The starting design was a 124-residue nanobody that settled into no reliable pose on its target, a helix-turn-helix transcriptional regulator from Ligilactobacillus saerimneri. All structures and binding outcomes here were computed, and none comes from an assay.

Target sequence: MNTWDDLLKNQTALTKEEVYIIDSLSSLVVQRIKRGITQAELAKQMGMSQSQLARLENLDYFPEITMLYKYTAGLAAQIENNKKI

Starting nanobody, numbered sequentially along the chain: QVQLVESGGGLVQAGGSLTLSCVASGRTFRKYSMGWFRQAPGKEREFVAAIGAFSGRTNYADSVKGRFTISRDDAKNTVYLQMNSLKPEETAVYYCAATRLTLYASDAELYDYWGQGTQVTVSS

Backbone model:
């Protein structure tokens, strides 16, 4: 797991794949916010604590690509759950 | 955790040019996407331009495309807005803003940190 501090200290340029991951996560976070889904609600769907999700969304560490899949699935589940009410 | 200070505003003739600067305090400037917004008296704050953190992708409001250029210098923690061919209707307070979202966003609600603004006045 790479942190921002690790990358910035070495002034390493991000690869195209790394940029794709963080930009994709950013797009998903926008979806969560626009749909009015809280971090607590999404974290529950993702099987993590709200604080773990907050750290992810704050980019306290560099996310792995599997996190995009978990985030996407969690959003889909919460959207379906919101439709039932 | 991030403070933003705009500068470079002032009075300019229609058709003229002006460069705005926004200096950020903070060691993690490189992970923020940066945007410029403006607000004329009695109007809502409107999106002007934004630049993504690592991708460097830019987006512009349709009204400024081809005339304004946003850029960033991560070594100086600074984002710039080059404004050319200025029009009187572009008179406004210009705000610098930052978001932890790495992809550009045009909605002001997605920006976490805001500067105090710098006045730009374009005389006819």

Each design was compared with the baseline, meaning the best design up to that point. Mutations are always in the binder.

Arg100Asn in CDR3 had no predicted effect on binding. Replacing a long, positive side chain with a short, neutral, polar one left the pose as uncertain as before, and the starting design remained the baseline.

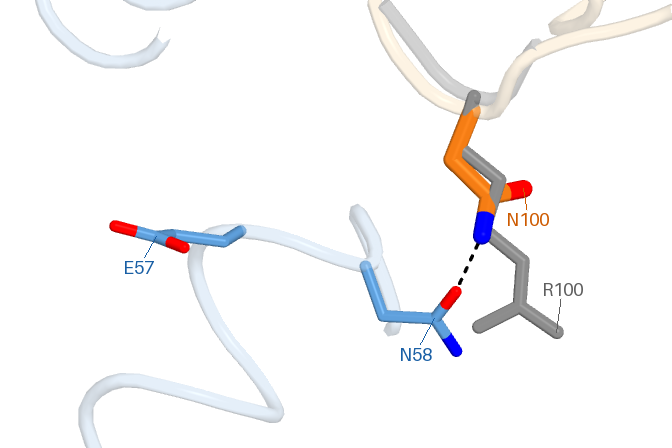
Arg100Asn near target Glu57 and Asn58, with the old side chain gray, the new one orange and target residues blue. The close-ups each come from a single predicted structure, whose polar contacts are dashed; the text counts only contacts that most of the models share.

The Asp112Ala variant kept about the same predicted affinity. Removing this CDR3 carboxylate produced no defined complex either, so there were no contacts to interpret and the mutation was left behind.

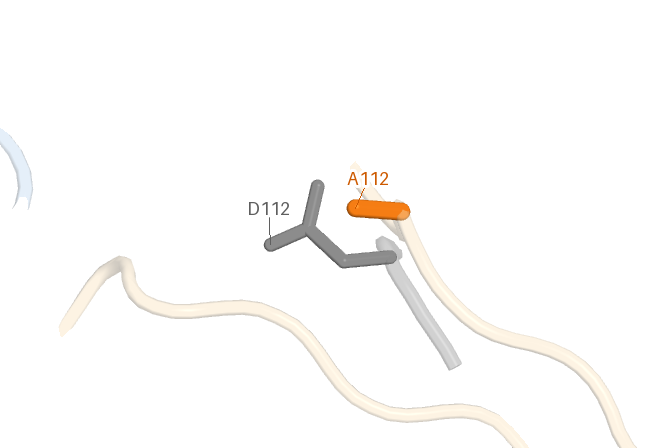
Asp112Ala, with no target residue near enough to draw.

Following Arg100Ile/Leu103Ile, predicted binding was enhanced, and this became the baseline. A defined pose appeared, with Ile100 resting against target Asn58 and Leu59, while Ile103 made no consistent contact. A compact hydrophobic side chain plausibly suited Leu59 better than arginine or asparagine had, though the two CDR3 mutations were not tested separately.

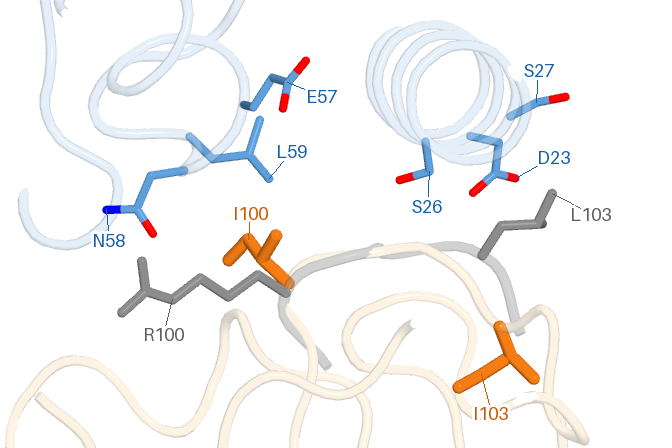
Arg100Ile/Leu103Ile with target Asp23, Ser26, Ser27, Glu57, Asn58 and Leu59.

Phe54Leu/Ile100Leu was predicted to be unfavorable, and the pose became uncertain again. In the baseline, Phe54 of CDR2 lay in a hydrophobic patch formed by target Trp4, Leu8, Leu14 and Ile22, and Ile100 met Asn58 and Leu59. Both replacements were still hydrophobic, which suggests that shape mattered at one or both sites.

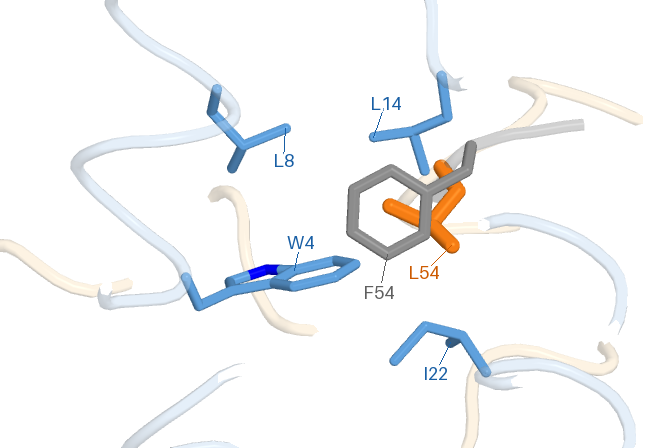
Phe54Leu with target Trp4, Leu8, Leu14 and Ile22.

The Tyr104Met variant held its predicted affinity. Neither the aromatic ring nor the flexible methionine engaged the target consistently from this CDR3 position, which fits the lack of change. The baseline kept its tyrosine.

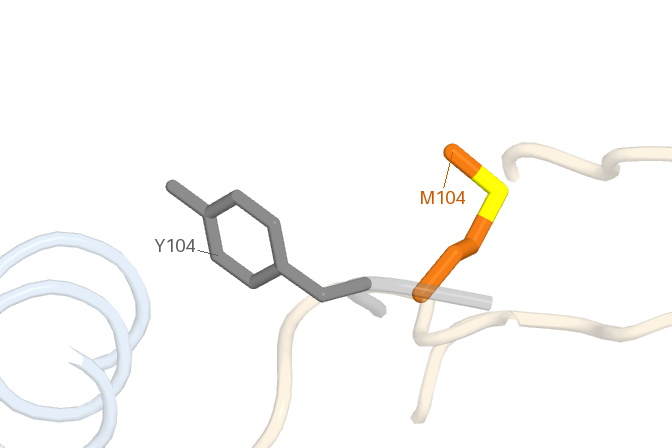
Tyr104Met, with the old binder laid onto the new pose and no target residue close enough to show.

After Leu101Met, modelled binding was reduced and the pose was no longer dependable. Leu101 in CDR3 had sat against Ser26, Val29 and Val30 on a target helix. Methionine is also hydrophobic, but longer and more flexible, so this surface probably preferred the compact, branched leucine.

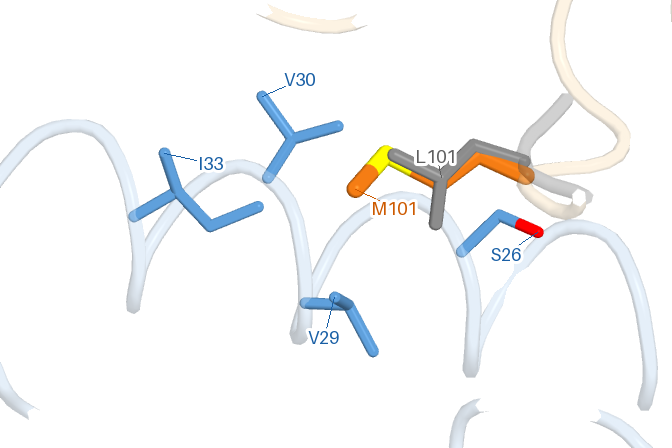
Leu101Met with target Ser26, Val29, Val30 and Ile33.

Thr102Phe/Asp107Asn, both in CDR3, was computed to be strongly unfavorable and left no well-defined complex. Thr102 had hydrogen-bonded to target Asp23 and Ser26, and Asp107 had formed a salt bridge with target Lys34. Phenylalanine brought bulk without a hydroxyl and asparagine removed the charge, so either could have been responsible.

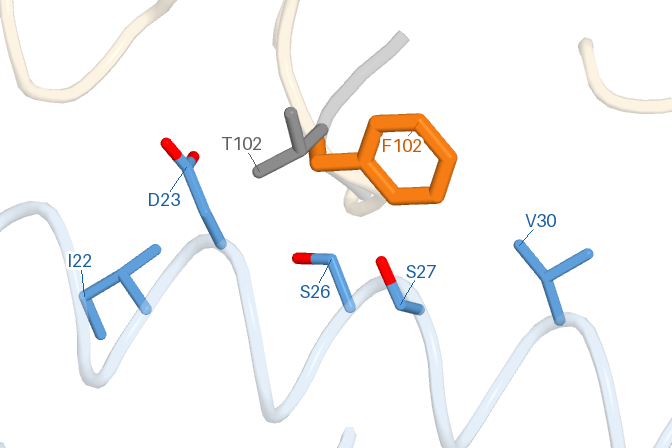
Thr102Phe with target Ile22, Asp23, Ser26, Ser27 and Val30.

The Phe54Leu/Leu110Asp variant lost a great deal of predicted affinity, along with its pose. Besides shrinking the residue in the Trp4 patch, it placed a carboxylate where Leu110 of CDR3 had covered target Val30 and Ile33. Burying a charge against nonpolar side chains is usually costly and may have contributed.

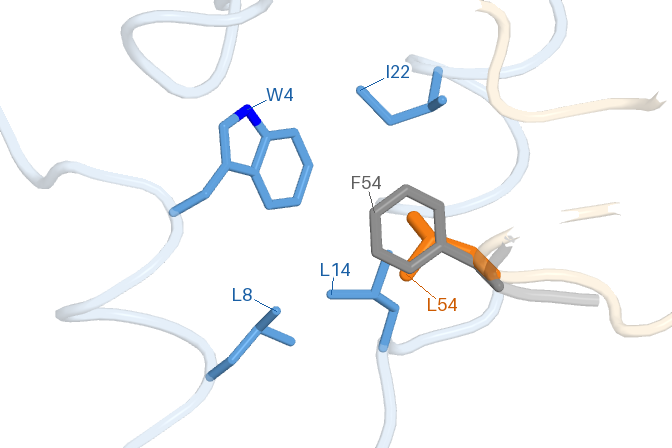
Phe54Leu with target Trp4, Leu8, Leu14 and Ile22, the variant laid onto the earlier design's pose.

Following Ala105Val, predicted binding was greatly enhanced, giving a new baseline. Neither alanine nor valine had a lasting contact with the target here. Elsewhere, Lys31 in CDR1 gained a salt bridge with target Asp60, and Ile103 came to lie against target Val30. The β-branched valine may have steadied CDR3 in a useful shape, but the contacts alone did not explain so large a gain.

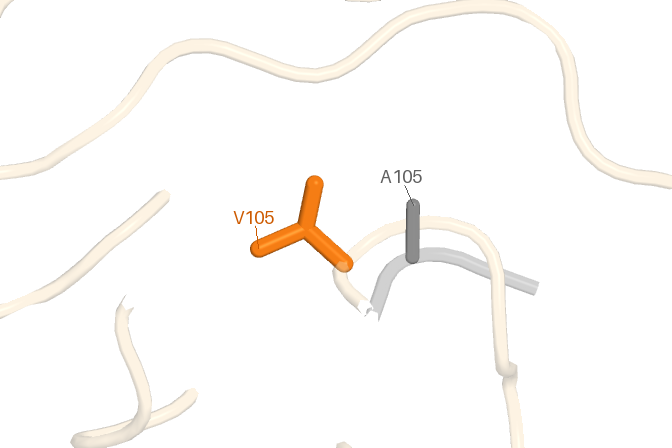
Ala105Val, with no target residue within drawing range.

Arg57Tyr/Thr102Val was strongly unfavorable in the prediction. Arg57 in CDR2 had formed a salt bridge with target Asp23, whereas tyrosine found no stable partner. Val102 touched target Ile22 and Asp23 and kept the backbone hydrogen bond to Ser26, but could not replace the hydroxyl's bonds to Asp23 and Ser26. Phe54 also slipped off Ile22. Stripping polar partners from Asp23 was a likely cause.

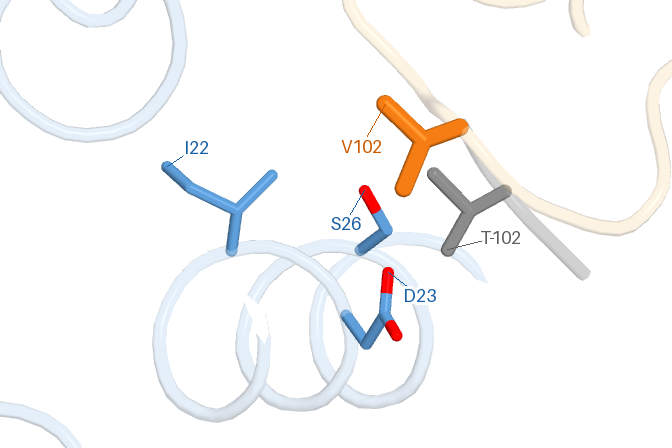
Thr102Val with target Ile22, Asp23 and Ser26.

The Ile100Val/Ile103Phe variant lost predicted affinity. Val100 still reached target Asn58 and Leu59, though with a smaller side chain. Ile103 had rested on target Ser26, Ser27 and Val30, while Phe103 lay against Asp23, Ser26 and Ser27. Trading nonpolar Val30 for a charged neighbor may have hurt, as may the smaller residue at 100.

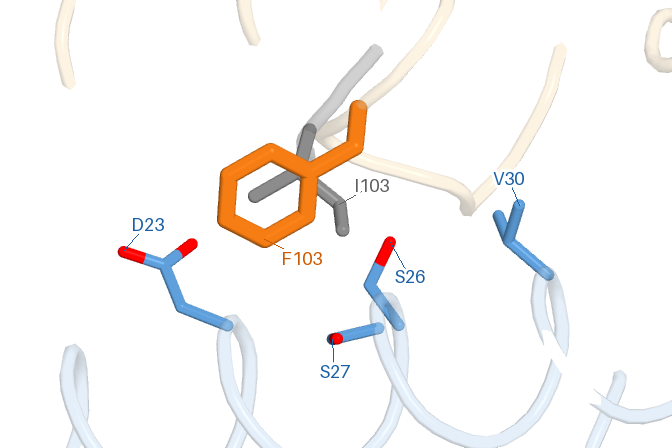
Ile103Phe with target Asp23, Ser26, Ser27 and Val30.

With Lys31Thr/Phe54Val, computed binding fell sharply. Lys31 had paired with target Asp60 and hydrogen-bonded to the backbone of Asn58, while the short threonine only leaned on Trp4. Val54 kept target Trp4 and Leu14 and picked up Val19, but lost Ile22 and Leu59. Thr102 made new contact with Ile22, yet Ile100 left Leu59, and Ile103 and Tyr104 left Val30, suggesting a broadly loosened interface.

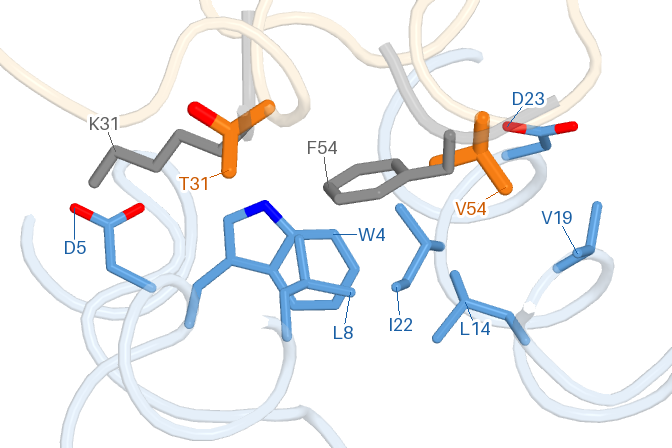
Lys31Thr/Phe54Val with target Trp4, Asp5, Leu8, Leu14, Val19, Ile22 and Asp23.

Ala53Ser/Tyr104Pro was predicted to be favorable and became the baseline. Position 53 in CDR2 had no persistent contact before or after, and proline gave up the contact Tyr104 had by then made with target Val30. Phe54 regained target Leu8 and Thr102 gained a hydrogen bond to the backbone of Ile22, while Lys31 lost Asp60 and Ile103 lost Val30. Proline may have stiffened CDR3, but this mixed exchange did not clearly explain the gain or single out either mutation.

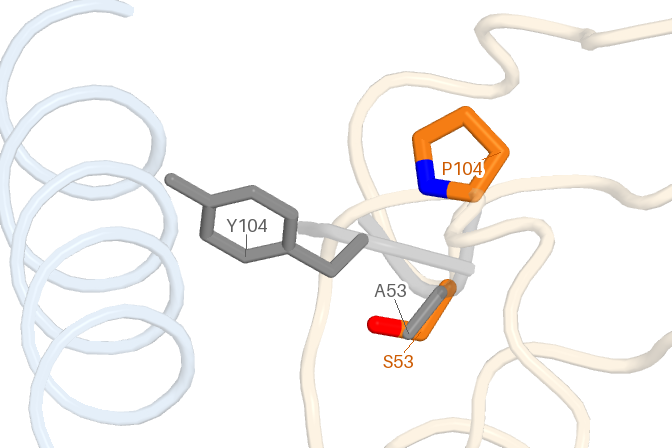
Ala53Ser/Tyr104Pro, with the old binder laid onto the new pose and no target residue near enough to appear.

The Phe54Ile/Thr102Val variant suffered a large loss of predicted affinity. Ile54 stayed on target Trp4, Leu14 and Ile22 but missed Leu8. Val102 retained contact with Ile22 and the backbone bond to Ser26, but lost the other hydrogen bonds to Ile22, Asp23 and Ser26. Ile103 left target Ser27, and Lys31 recovered its salt bridge to Asp60. Since valine is nearly the same shape as threonine, the missing hydroxyl was a natural suspect.

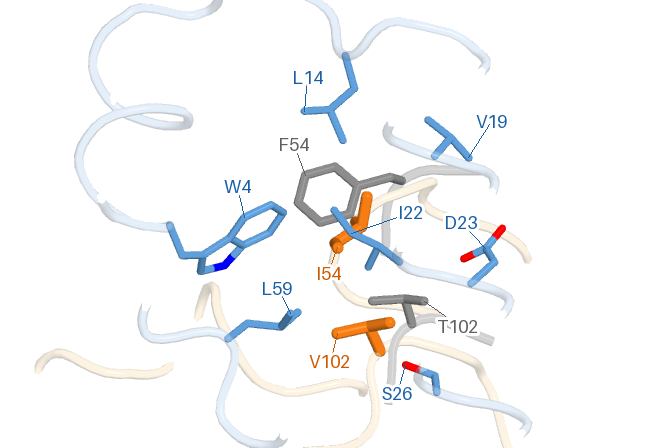
Phe54Ile/Thr102Val with target Trp4, Leu14, Val19, Ile22, Asp23, Ser26 and Leu59.

Following Phe54Leu/Leu110Ile, predicted binding was essentially unaltered, and the baseline stood. Leu54 held the hydrophobic patch except for target Leu8, and Ile110 covered Val30 and Ile33 as leucine had. Binder Arg30 and Ser53 moved against target Trp4, perhaps offsetting the lost contacts of Lys31 with the Asn58 backbone, Leu101 with Val30 and Thr102 with the Ile22 backbone. Leucine at 54 was therefore tolerable in this background, so the earlier losses could not simply be pinned on it.

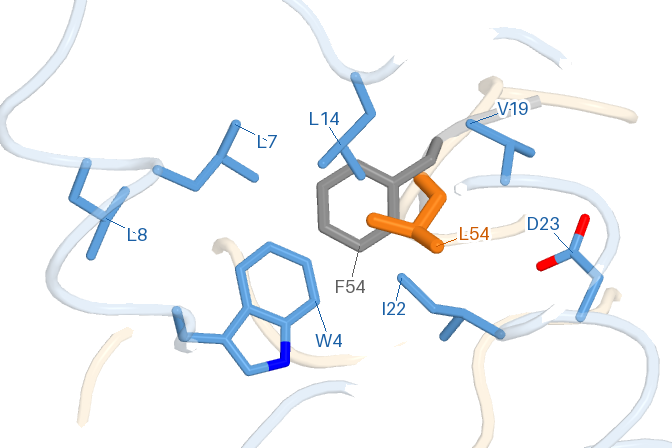
Phe54Leu with target Trp4, Leu7, Leu8, Leu14, Val19, Ile22 and Asp23.

Glu109Asp/Leu110Ser was unfavorable for modelled binding. Position 109 in CDR3 had no regular target contact with either acid. Ser110 no longer covered target Val30 and Ile33, and the nearby salt bridge from Asp107 to target Lys34 also disappeared. A hydrophobic residue at 110 may have helped hold this stretch against the helix.

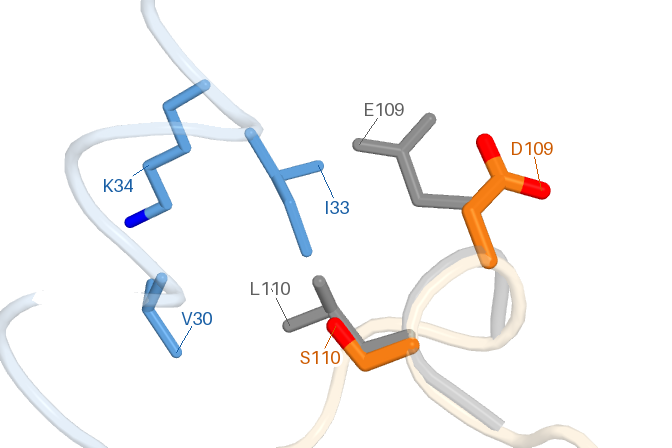
Glu109Asp/Leu110Ser with target Val30, Ile33 and Lys34.

The Tyr32Asp/Leu110Asn variant also lost predicted affinity. Position 32 in CDR1 did not engage the target reliably with either side chain, and Asn110 only grazed target Val30 and Ile33. Leu101 lost Val30, and Asp107 again lost Lys34. This fitted a preference for a nonpolar residue at 110, although an indirect effect of Tyr32Asp remained possible.

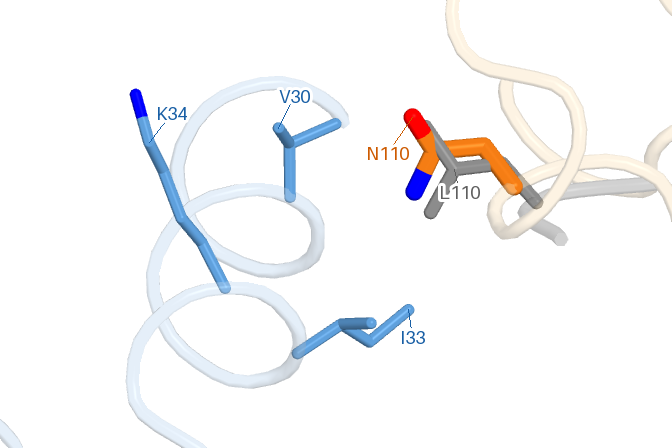
Leu110Asn with target Val30, Ile33 and Lys34.

After Phe54Asn/Asp107Tyr, predicted binding was greatly reduced and no trustworthy pose remained. A polar amide replaced the ring that had covered target Trp4, Leu8, Leu14 and Ile22, and an uncharged tyrosine replaced the partner of target Lys34. Both changes looked chemically mismatched, and their costs could not be separated.

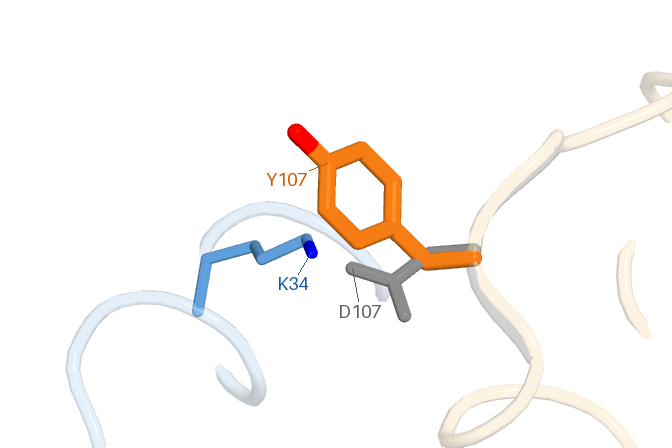
Asp107Tyr with target Lys34, the variant laid onto the earlier design's pose.

Thr102Ile alone was predicted to be strongly unfavorable, leaving the pose undefined. Threonine had nestled against target Ile22 while hydrogen-bonding to its backbone and to Asp23 and Ser26. Isoleucine kept the β-branch but added bulk and had no hydroxyl. Together with the valine and phenylalanine designs, this isolated mutation pointed to a site that needed a small side chain able to hydrogen-bond.

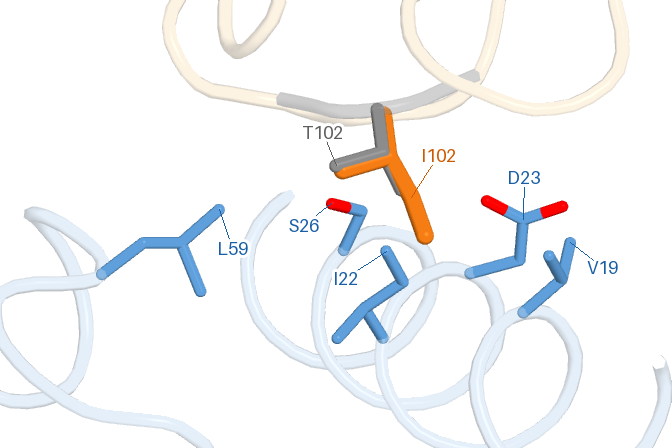
Thr102Ile with target Val19, Ile22, Asp23, Ser26 and Leu59, the variant laid onto the earlier design's pose.

The best design overall carried Ala53Ser/Arg100Ile/Leu103Ile/Tyr104Pro/Ala105Val. It had a confidently modelled interface and far better predicted binding than the start.

Final sequence: QVQLVESGGGLVQAGGSLTLSCVASGRTFRKYSMGWFRQAPGKEREFVAAIGSFSGRTNYADSVKGRFTISRDDAKNTVYLQMNSLKPEETAVYYCAATILTIPVSDAELYDYWGQGTQVTVSS

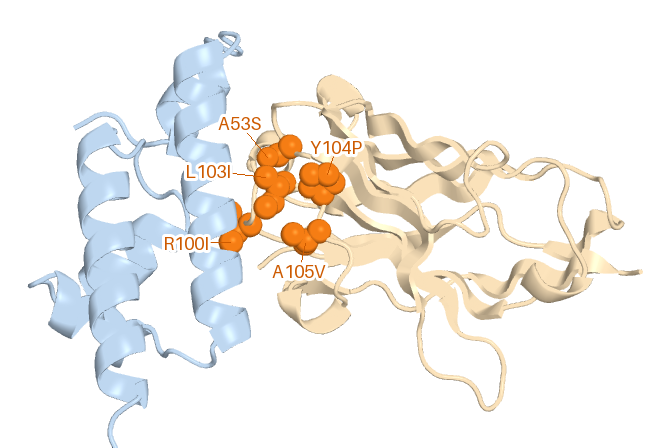
The whole final complex, with the target pale blue, the binder pale orange and side chains that differ from the start as orange spheres.

For this target, the predictions favored a CDR3 lying along the helix from Ile22 to Lys34. The clearest preference was for binder Thr102, with its hydroxyl among target Ile22, Asp23 and Ser26. Around it, they favored branched hydrophobic side chains: Ile100 against target Asn58, Leu101 on Ser26, Val29 and Val30, Ile103 beside Asp23, Ser26 and Ser27, and leucine or isoleucine at 110 over Val30 and Ile33. The target's Trp4 patch suited a large hydrophobic residue at binder position 54, with phenylalanine the safest choice and binder Arg30 also touching Leu8.

Charged partners completed the final model, with binder Asp107 paired with target Lys34, and binder Lys31 reaching target Asp5 and the Asn58 backbone. These and binder Arg57 looked worth keeping, though each was only changed alongside another residue. Val105, and the Ser53/Pro104 pair, improved predicted binding without steady contacts of their own, possibly by shaping the loops. The predictions argued against nonpolar replacements at 102, methionine at 101 and, less cleanly, polar residues at 110 or small or polar ones at 54.